# A nanobody against a DUF6593 protein, step by step

The surface our nanobody covers is a patchwork of strand, helix and loop, oily in some places and charged in others. It belongs to a DUF6593 domain-containing protein from Exidia glandulosa. Every structure and outcome here comes from computer prediction, with nothing measured.

Target: MELAFTGCGPLNAVVASKNDEISYSIRTAYSLSKMSTTISHTRDGGRVALIEWPAFGPNLLTLGEERVSPSSSSTSSSSSIRVGTYLKRETWYSNSRSFEYDGTLYTWVDVPFKSLRLVADGEKVPIAVLTECPFKKTRLSISTEGLVSVNSDTILVTALIMLHKRRQRRKKRHAASGGGP

Starting nanobody: QVQLVESGGGVVQTGDSLMLSCTVSGHIPSNHLVGWFRQTPRKQREFVAAINWYENVAIYGNSVKGRFTVSRDNAKNMVYLRMNSLKPEDTAVYFCAVIRQVLFKPPSPENADYWGQGTQVTVSS

Predicted starting complex, target first:
């Protein structure tokens, strides 16, 4: 399955399959102290995740919408947790990050000048590939094995986090060279 | 409201195949799956298989991978569970459910917002 990003950038886009079987809306609100990115299903606006990118401090992830519970007498709200709790660095010197899903470790392999690749522990073939190309839409490709192993929401949210972190590193390099935007 | 009605349970022999059906009434949110859990008398409900109503993407529990197939027919508002190579340990009450997806976690009973009544499957030795 291939998802194409359509919009002004990966944090303000519609991400959809060719026949719109999968479609996400990604919208970012800006303030002086942070950006807030909401990822939703396009079909009914159901929120998948909220990601907060503060100017100072850790990035925060709030999962989905509040769970419907018939036994609850009070409103429960989702709490924010550090992105690093769900998507951990492989090593201190690597930009690669890992998450656990159903007892299996998955790693987004982040090697400079290469597409981002999601690989299950002990496997060589990626289950997902996120590709940026000049003058082409960003694409997220998910293999048949990937689709049955990890839900697409988790693959997309982790892919976006990896892509944004990669782009932030590019920005920091430009600012350090004296060419501030 | 969502309503779920299972059918197709029964008594079969080891190695047989059986197909369960679930009739789905109402709106299924995009962040939900429709699928199956099973329960034996002394155990918690175990995830079996589920499918995204809109994406036609299936997820399977480890104990049933390669033997069971979940599918959907949106024109008929149906979800199916085809069970092949049945074993005595597959004996359980099977429940259709509407399951809220949670990032980083597989489907679990605490995230099921709606349940069917259940249908008994018994696999004889």
């Amino acid at each position: 399955m291939e998802l194409a990003f359509t919009g002004c950038g990966p944090l303000n886009a519609v991400v959809a399959s060719k026949n719109d079987e999968i479609s996400y809306s990604i919208r970012t609100a800006y303030s002086l102290s942070k950006m807030s990115t909401t990822i939703s299903h396009t079909r009914d606006g159901g929120r998948v995740a909220l990601i907060e990118w503060p100017a100072f401090g850790p990035n925060l992830l709030t999962l989905g919408e509040e769970r419907v519970s018939p036994s609850s007498s009070s409103t429960s709200s989702s709490s924010s947790i550090r992105v690093g709790t769900y998507l951990k660095r492989e090593t201190w010197y690597s930009n690669s990050r890992s998450f656990e899903y159903d007892g299996t470790l998955y790693t987004w392999v982040d090697v400079p000048f290469k597409s981002l690749r999601l690989v299950a522990d002990g496997e060589k073939v990626p289950i997902a590939v996120l590709t940026e190309c000049p003058f082409k839409k960003t694409r997220l490709s998910i293999s048949t094995e990937g689709l049955v192993s990890v839900n697409s929401d988790t693959i997309l949210v982790t892919a976006l986090i990896m892509l944004h972190k990669r782009r932030q590193r590019r920005k920091k390099r430009h600012a350090a060279s004296g060419g501030g935007p | 409201q969502v309503q779920l009605v299972e059918s197709g349970g029964g008594v079969v022999q080891t190695g047989d195949s059986l197909m369960l059906s679930c009739t789905v009434s109402g709106h299924i949110p995009s962040n939900h799956l429709v699928g199956w859990f099973r329960q034996t008398p002394r155990k918690q409900r175990e995830f079996v298989a589920a499918i995204n109503w809109y994406e036609n993407v299936a997820i399977y529990g480890n104990s049933v991978k390669g033997r069971f197939t979940v599918s959907r027919d949106n024109a008929k508002n149906m979800v199916y569970l085809r069970m092949n190579s049945l074993k005595p340990e597959d004996t359980a009450v099977y429940f259709c459910a509407v399951i809220r997806q949670v990032l980083f976690k597989p489907p679990s009973p605490e995230n099921a917002d709606y349940w069917g009544q259940g249908t008994q499957v018994t696999v004889s030795s």

Numbering is sequential along each chain, not an antibody scheme. Each step changes the parent, the best nanobody so far, and is judged against it.

## 1. Ser30 to Asn, Asp113 to His

Ser30, in CDR1, touches the target's His41 and hydrogen-bonds to its Asp44. Asp113, in CDR3, grazes target Arg67 and Val68. Keep or toss these changes?

Prediction: Toss; binding worsens. The model cannot place the variant reliably, and either change could be responsible.

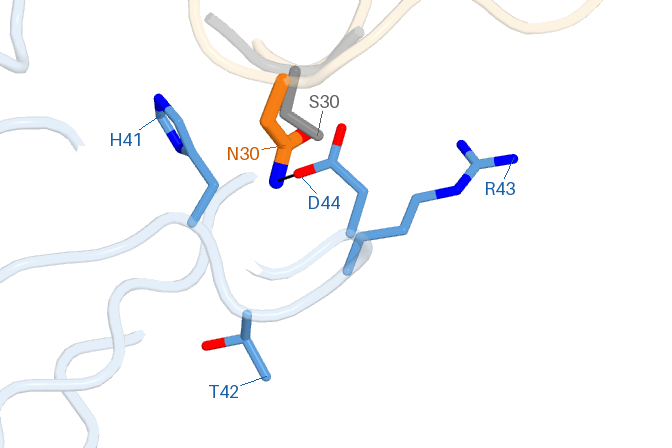
Ser30 to Asn near target His41 and Asp44, with the old side chain gray, the new one orange and the target's residues blue. These views use one predicted model apiece and draw its polar contacts as dashes; the text goes by what most predictions agree on, which may be fewer bonds.

## 2. Phe104 to Tyr, Pro106 to Tyr

In CDR3, Phe104 nestles among the target's Leu61, Tyr86, Phe99, Thr154 and Thr158, its backbone hydrogen-bonding to Thr154. Pro106 rests on target Asp102. If both become tyrosine, do we lose affinity?

Prediction: Yes, affinity falls, and no dependable pose emerges. A hydroxyl may be unwelcome in this largely nonpolar pocket, or losing proline may loosen the loop.

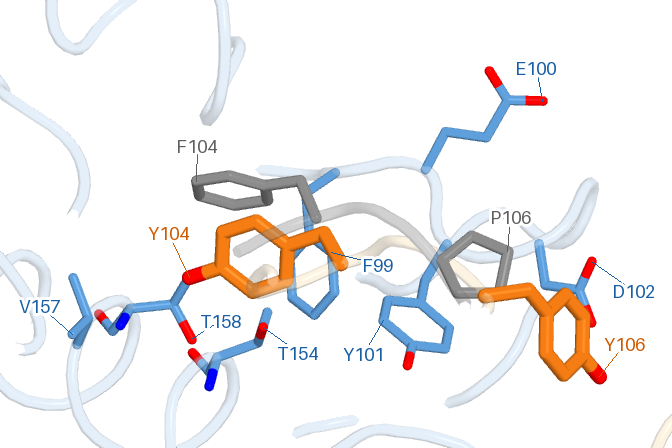
Phe104 to Tyr and Pro106 to Tyr, overlaid on the parent's pose near target Phe99, Asp102 and Thr154.

## 3. Tyr54 to Val, Phe104 to Tyr

Tyr54, in CDR2, leans on the target's Arg43, while Phe104 occupies its pocket. Tighter or looser binding after these changes?

Prediction: Looser, with the pose uncertain. Tyr104 is a suspect again, but it has not been tried alone.

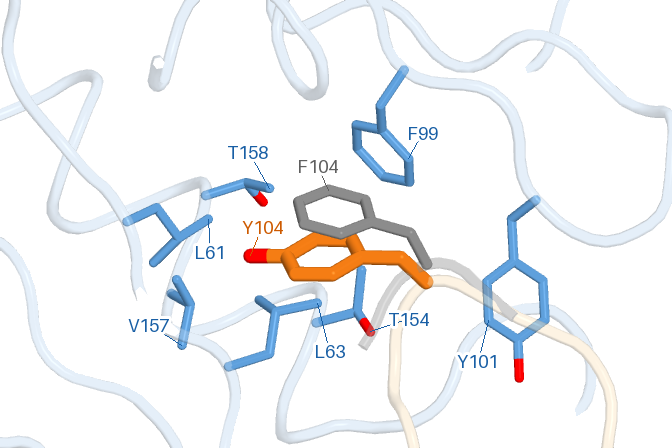
Phe104 to Tyr, overlaid on the parent's pose beside target Leu61, Phe99 and Thr154.

## 4. Phe104 to Gly

Glycine removes the ring that reaches target Leu61, Tyr86 and Phe99. Will the target be bound less tightly?

Prediction: Yes, less tightly. The model finds no convincing placement. An empty pocket and a floppier loop probably cost CDR3 its anchor.

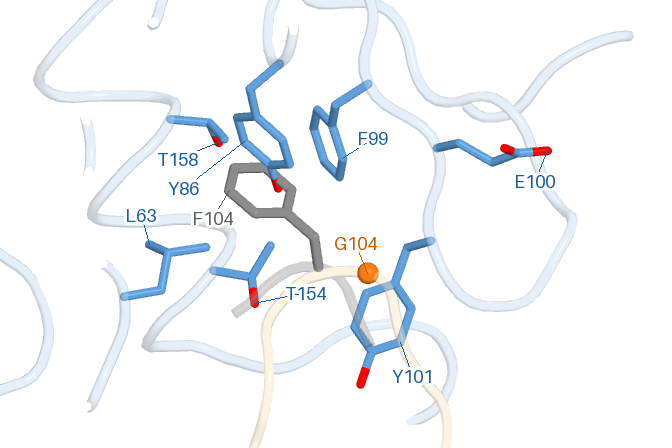
Phe104 to Gly among target Tyr86, Phe99 and Thr154.

## 5. Tyr54 to Asp

A small acid replaces the ring lying against target Arg43. What happens to binding?

Prediction: Improvement, and a large one. Asp54 forms a salt bridge with Arg43 and touches target Ile22. The pose shifts: the nanobody's Ile28 backbone and Ser30 now hydrogen-bond to Arg43, and its Asn31 meets target His41. Pairing opposite charges likely drives the gain, helped by the repositioned CDR1. This variant becomes the parent.

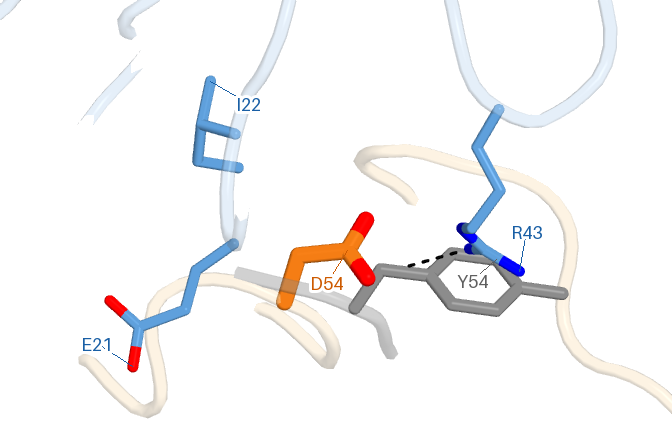
Tyr54 to Asp beside target Ile22 and Arg43.

## 6. Ser30 to Asn, Phe104 to Val

Ser30 now hydrogen-bonds to target Arg43 and Asp44, and Phe104 also reaches target Leu63. Keep or toss this pair?

Prediction: Toss; binding worsens sharply, leaving no trustworthy pose. Valine may underfill the pocket and asparagine may upset the hydrogen bonds, but we cannot separate the two.

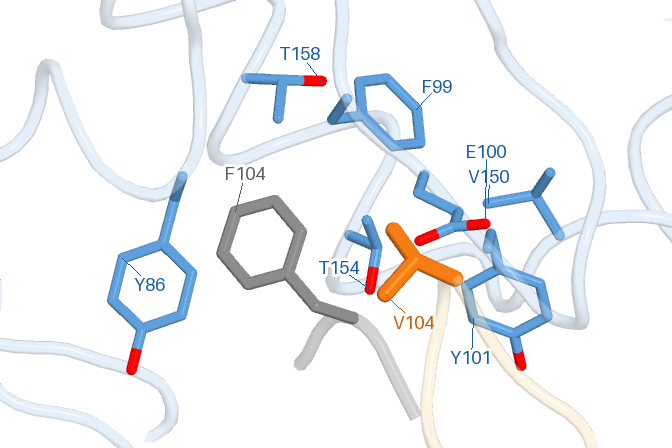
Phe104 to Val, overlaid on the parent's pose near target Tyr86, Phe99 and Thr158.

## 7. Asn31 to Tyr, Leu103 to Phe

Asn31 touches the target's His41 and hydrogen-bonds to its Ser152 and Asp153. Leu103, in CDR3, tucks against target Val48, Leu63, Asp153, Thr154 and Val157. Do two new rings cost us affinity?

Prediction: Yes, affinity falls steeply. The model cannot settle on a pose. Either bulky ring could crowd its site.

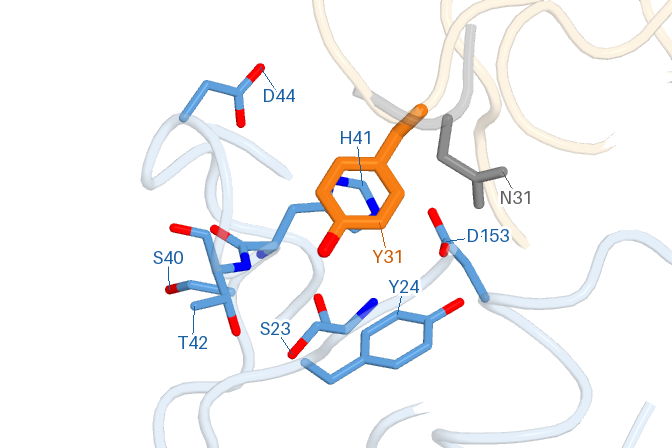
Asn31 to Tyr, overlaid on the parent's pose near target His41 and Asp153.

## 8. Leu103 to Met

An unbranched side chain replaces the leucine lying against target Val48, Leu63 and Val157. Tighter or looser?

Prediction: Neither, really. Met103 keeps the same neighbors, presumably because it is similarly sized, nonpolar and flexible. The parent retains leucine.

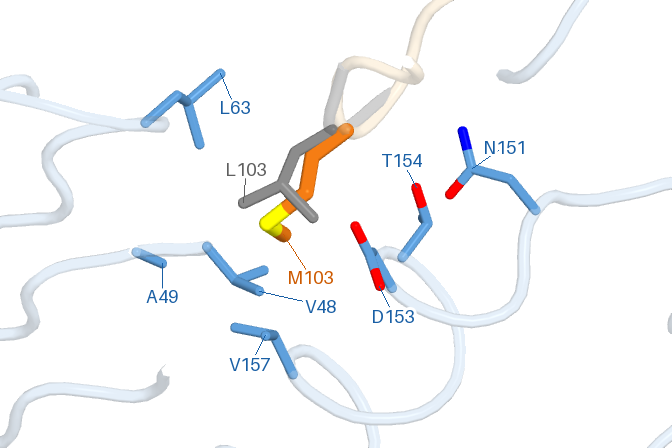
Leu103 to Met among target Val48, Leu63 and Val157.

## 9. Ile59 to Leu

Ile59, in CDR2, only brushes target Val148, and leucine is its isomer. Will the target be held less tightly?

Prediction: Yes, much less tightly. Leu59 makes no lasting target contact and the pose shifts. The nanobody's Asn31 loses its hydrogen bond to target Ser152, and its Asp54 leaves target Ile22. Isoleucine's branching may help shape the binding face, though the contacts hardly explain so large a drop.

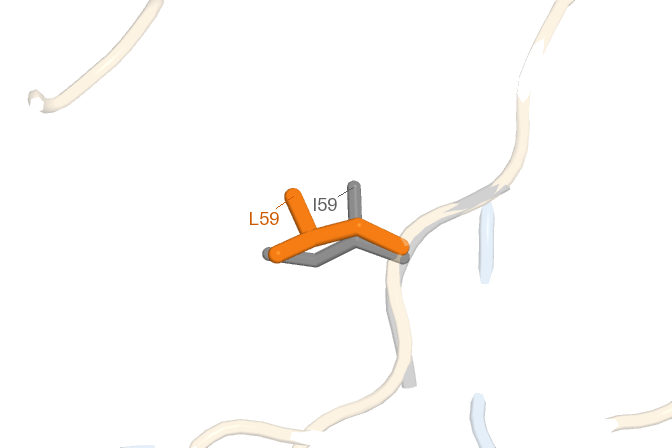
Ile59 to Leu, with the old binder overlaid on the new pose and no target residue near enough to draw.

## 10. Asn31 to Ser, Ile59 to Leu

Asn31, which bonds to target Ser152 and Asp153, is shortened, and Ile59 near target Val148 again becomes leucine. A verdict on the effect on binding?

Prediction: Decline, a steep one. Ser31 hydrogen-bonds to target His41 and Asp153, Leu59 rests on Val148, and Asp54 again leaves Ile22. Leu59 alone is enough for a large predicted loss, so serine offers no rescue but may itself be harmless.

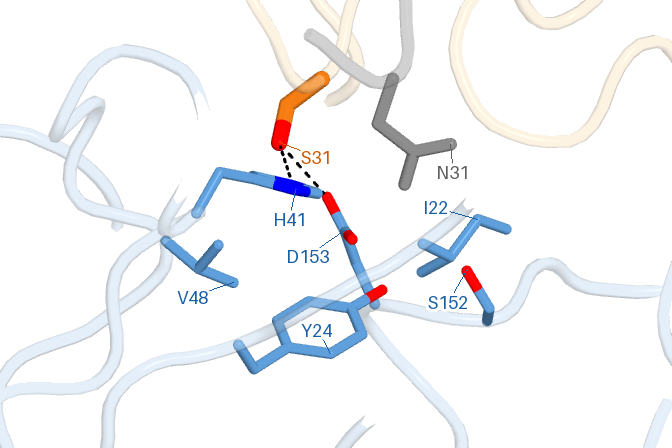
Asn31 to Ser near target His41, Ser152 and Asp153.

## 11. Ile28 to Val, Glu55 to Ile

Ile28, in CDR1, bonds through its backbone to target Arg43. Glu55, in CDR2, touches the target's Ile22 and hydrogen-bonds to its Ser152. Keep or toss?

Prediction: Keep; binding improves. Ile55 lies against target Met1, Glu21 and Ile22, while Val28 has no stable contact and Asp54 lets go of Ile22. Isoleucine plausibly suits the greasy neighbors and removes a negative charge near Glu21, but neither change is tested alone. Both enter the new parent.

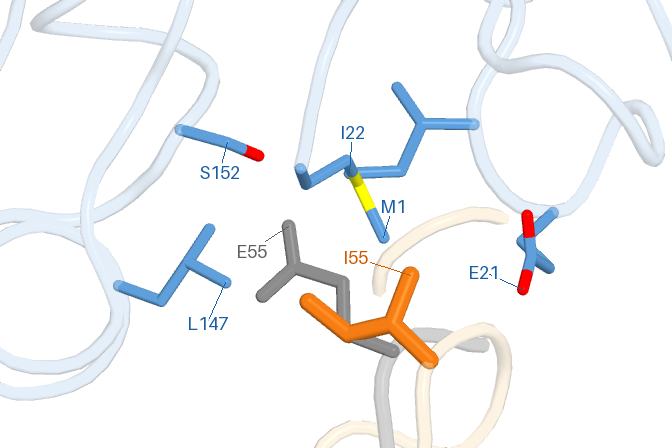
Glu55 to Ile beside target Met1, Glu21 and Ile22.

## 12. Leu103 to Asp

An acid replaces the leucine that touches target Val48, Leu63, Asp153 and Val157. Do we lose affinity?

Prediction: Yes, a great deal, and the pose becomes unreliable. Unlike methionine, aspartate would bury a charge among oily side chains and beside the negative Asp153, which likely explains the difference.

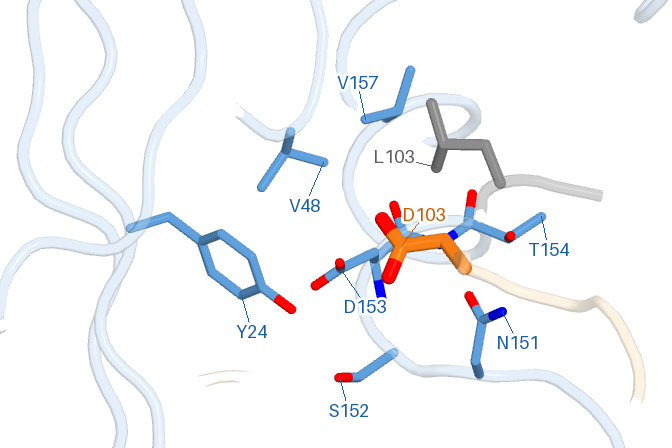
Leu103 to Asp, overlaid on the parent's pose near target Val48, Asp153 and Val157.

## 13. Arg100 to Leu

Arg100, in CDR3, just skims target Arg67, another positive residue. Tighter or looser with a neutral leucine?

Prediction: Much looser. Leu100 finds no consistent target partner. The nanobody's Asn31 loses target His41 and Asp153, and its Val102 loses a backbone hydrogen bond to target Asn151. These losses elsewhere suggest that arginine supports the binding loops.

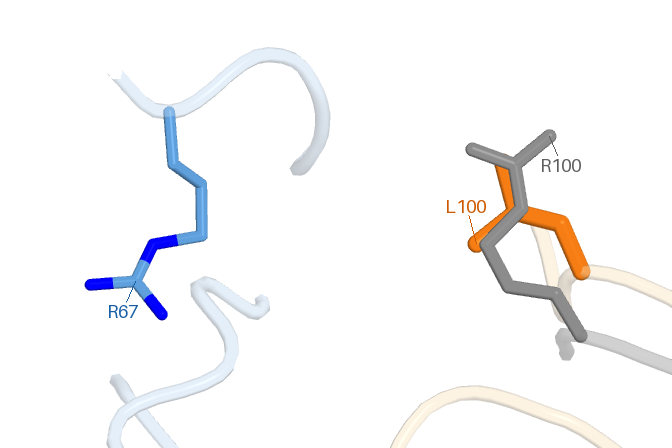
Arg100 to Leu near target Arg67.

## 14. Phe104 to Trp

A larger aromatic takes phenylalanine's place among target Leu61, Leu63, Tyr86 and Phe99. Will the target be bound less tightly?

Prediction: Yes, far less tightly. No credible pose remains, perhaps because the double ring is too big for the pocket.

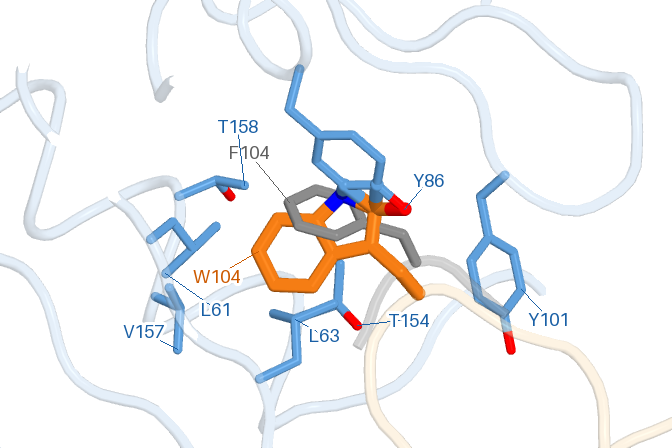
Phe104 to Trp near target Leu61, Leu63 and Tyr86.

## 15. Phe104 to Met

A flexible nonpolar chain replaces the ring in that same target pocket. How does binding respond?

Prediction: Decline, and a large one, with the placement in doubt. Taken with glycine and tryptophan, this suggests that the pocket needs phenylalanine's size and flat shape as well as its greasiness.

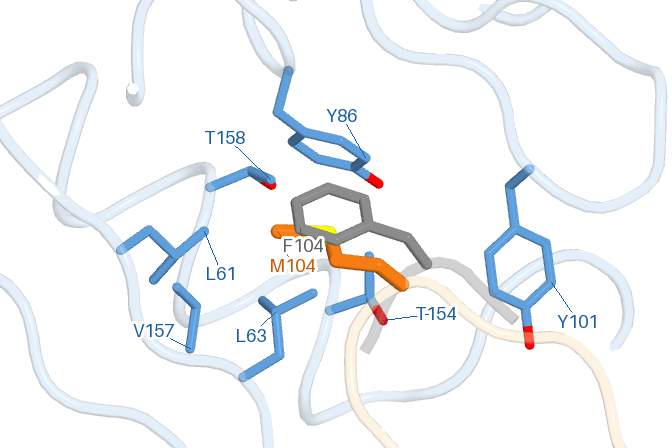
Phe104 to Met near target Leu61, Tyr86 and Thr158.

## What this target wants

The best design comes from step 11 and carries Ile28 to Val, Tyr54 to Asp and Glu55 to Ile. It is predicted to bind far better than the start, with a confidently modelled interface.

Final nanobody: QVQLVESGGGVVQTGDSLMLSCTVSGHVPSNHLVGWFRQTPRKQREFVAAINWDINVAIYGNSVKGRFTVSRDNAKNMVYLRMNSLKPEDTAVYFCAVIRQVLFKPPSPENADYWGQGTQVTVSS

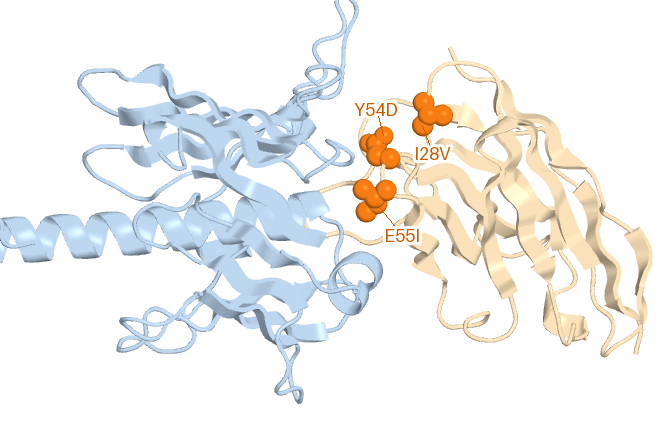
The final complex, with the target pale blue, the nanobody pale orange and side chains that differ from the start as orange spheres.

The predictions favor a nonpolar CDR3 anchor: phenylalanine at 104 in the target's pocket around Leu61, Tyr86 and Phe99, and leucine or methionine at 103 against its Val48, Leu63 and Val157. In CDR2, they favor aspartate at 54 facing target Arg43 and, less certainly, isoleucine at 55 beside target Met1 and Ile22. In CDR1, small polar Ser30 and Asn31 supply hydrogen bonds to target Asp44 and Asp153, though neither is varied alone.

They argue against an acid at 103, against any of the replacements tried at 104, and against leucine in place of the nanobody's Ile59 or Arg100, which appear to matter despite making so little contact with the target.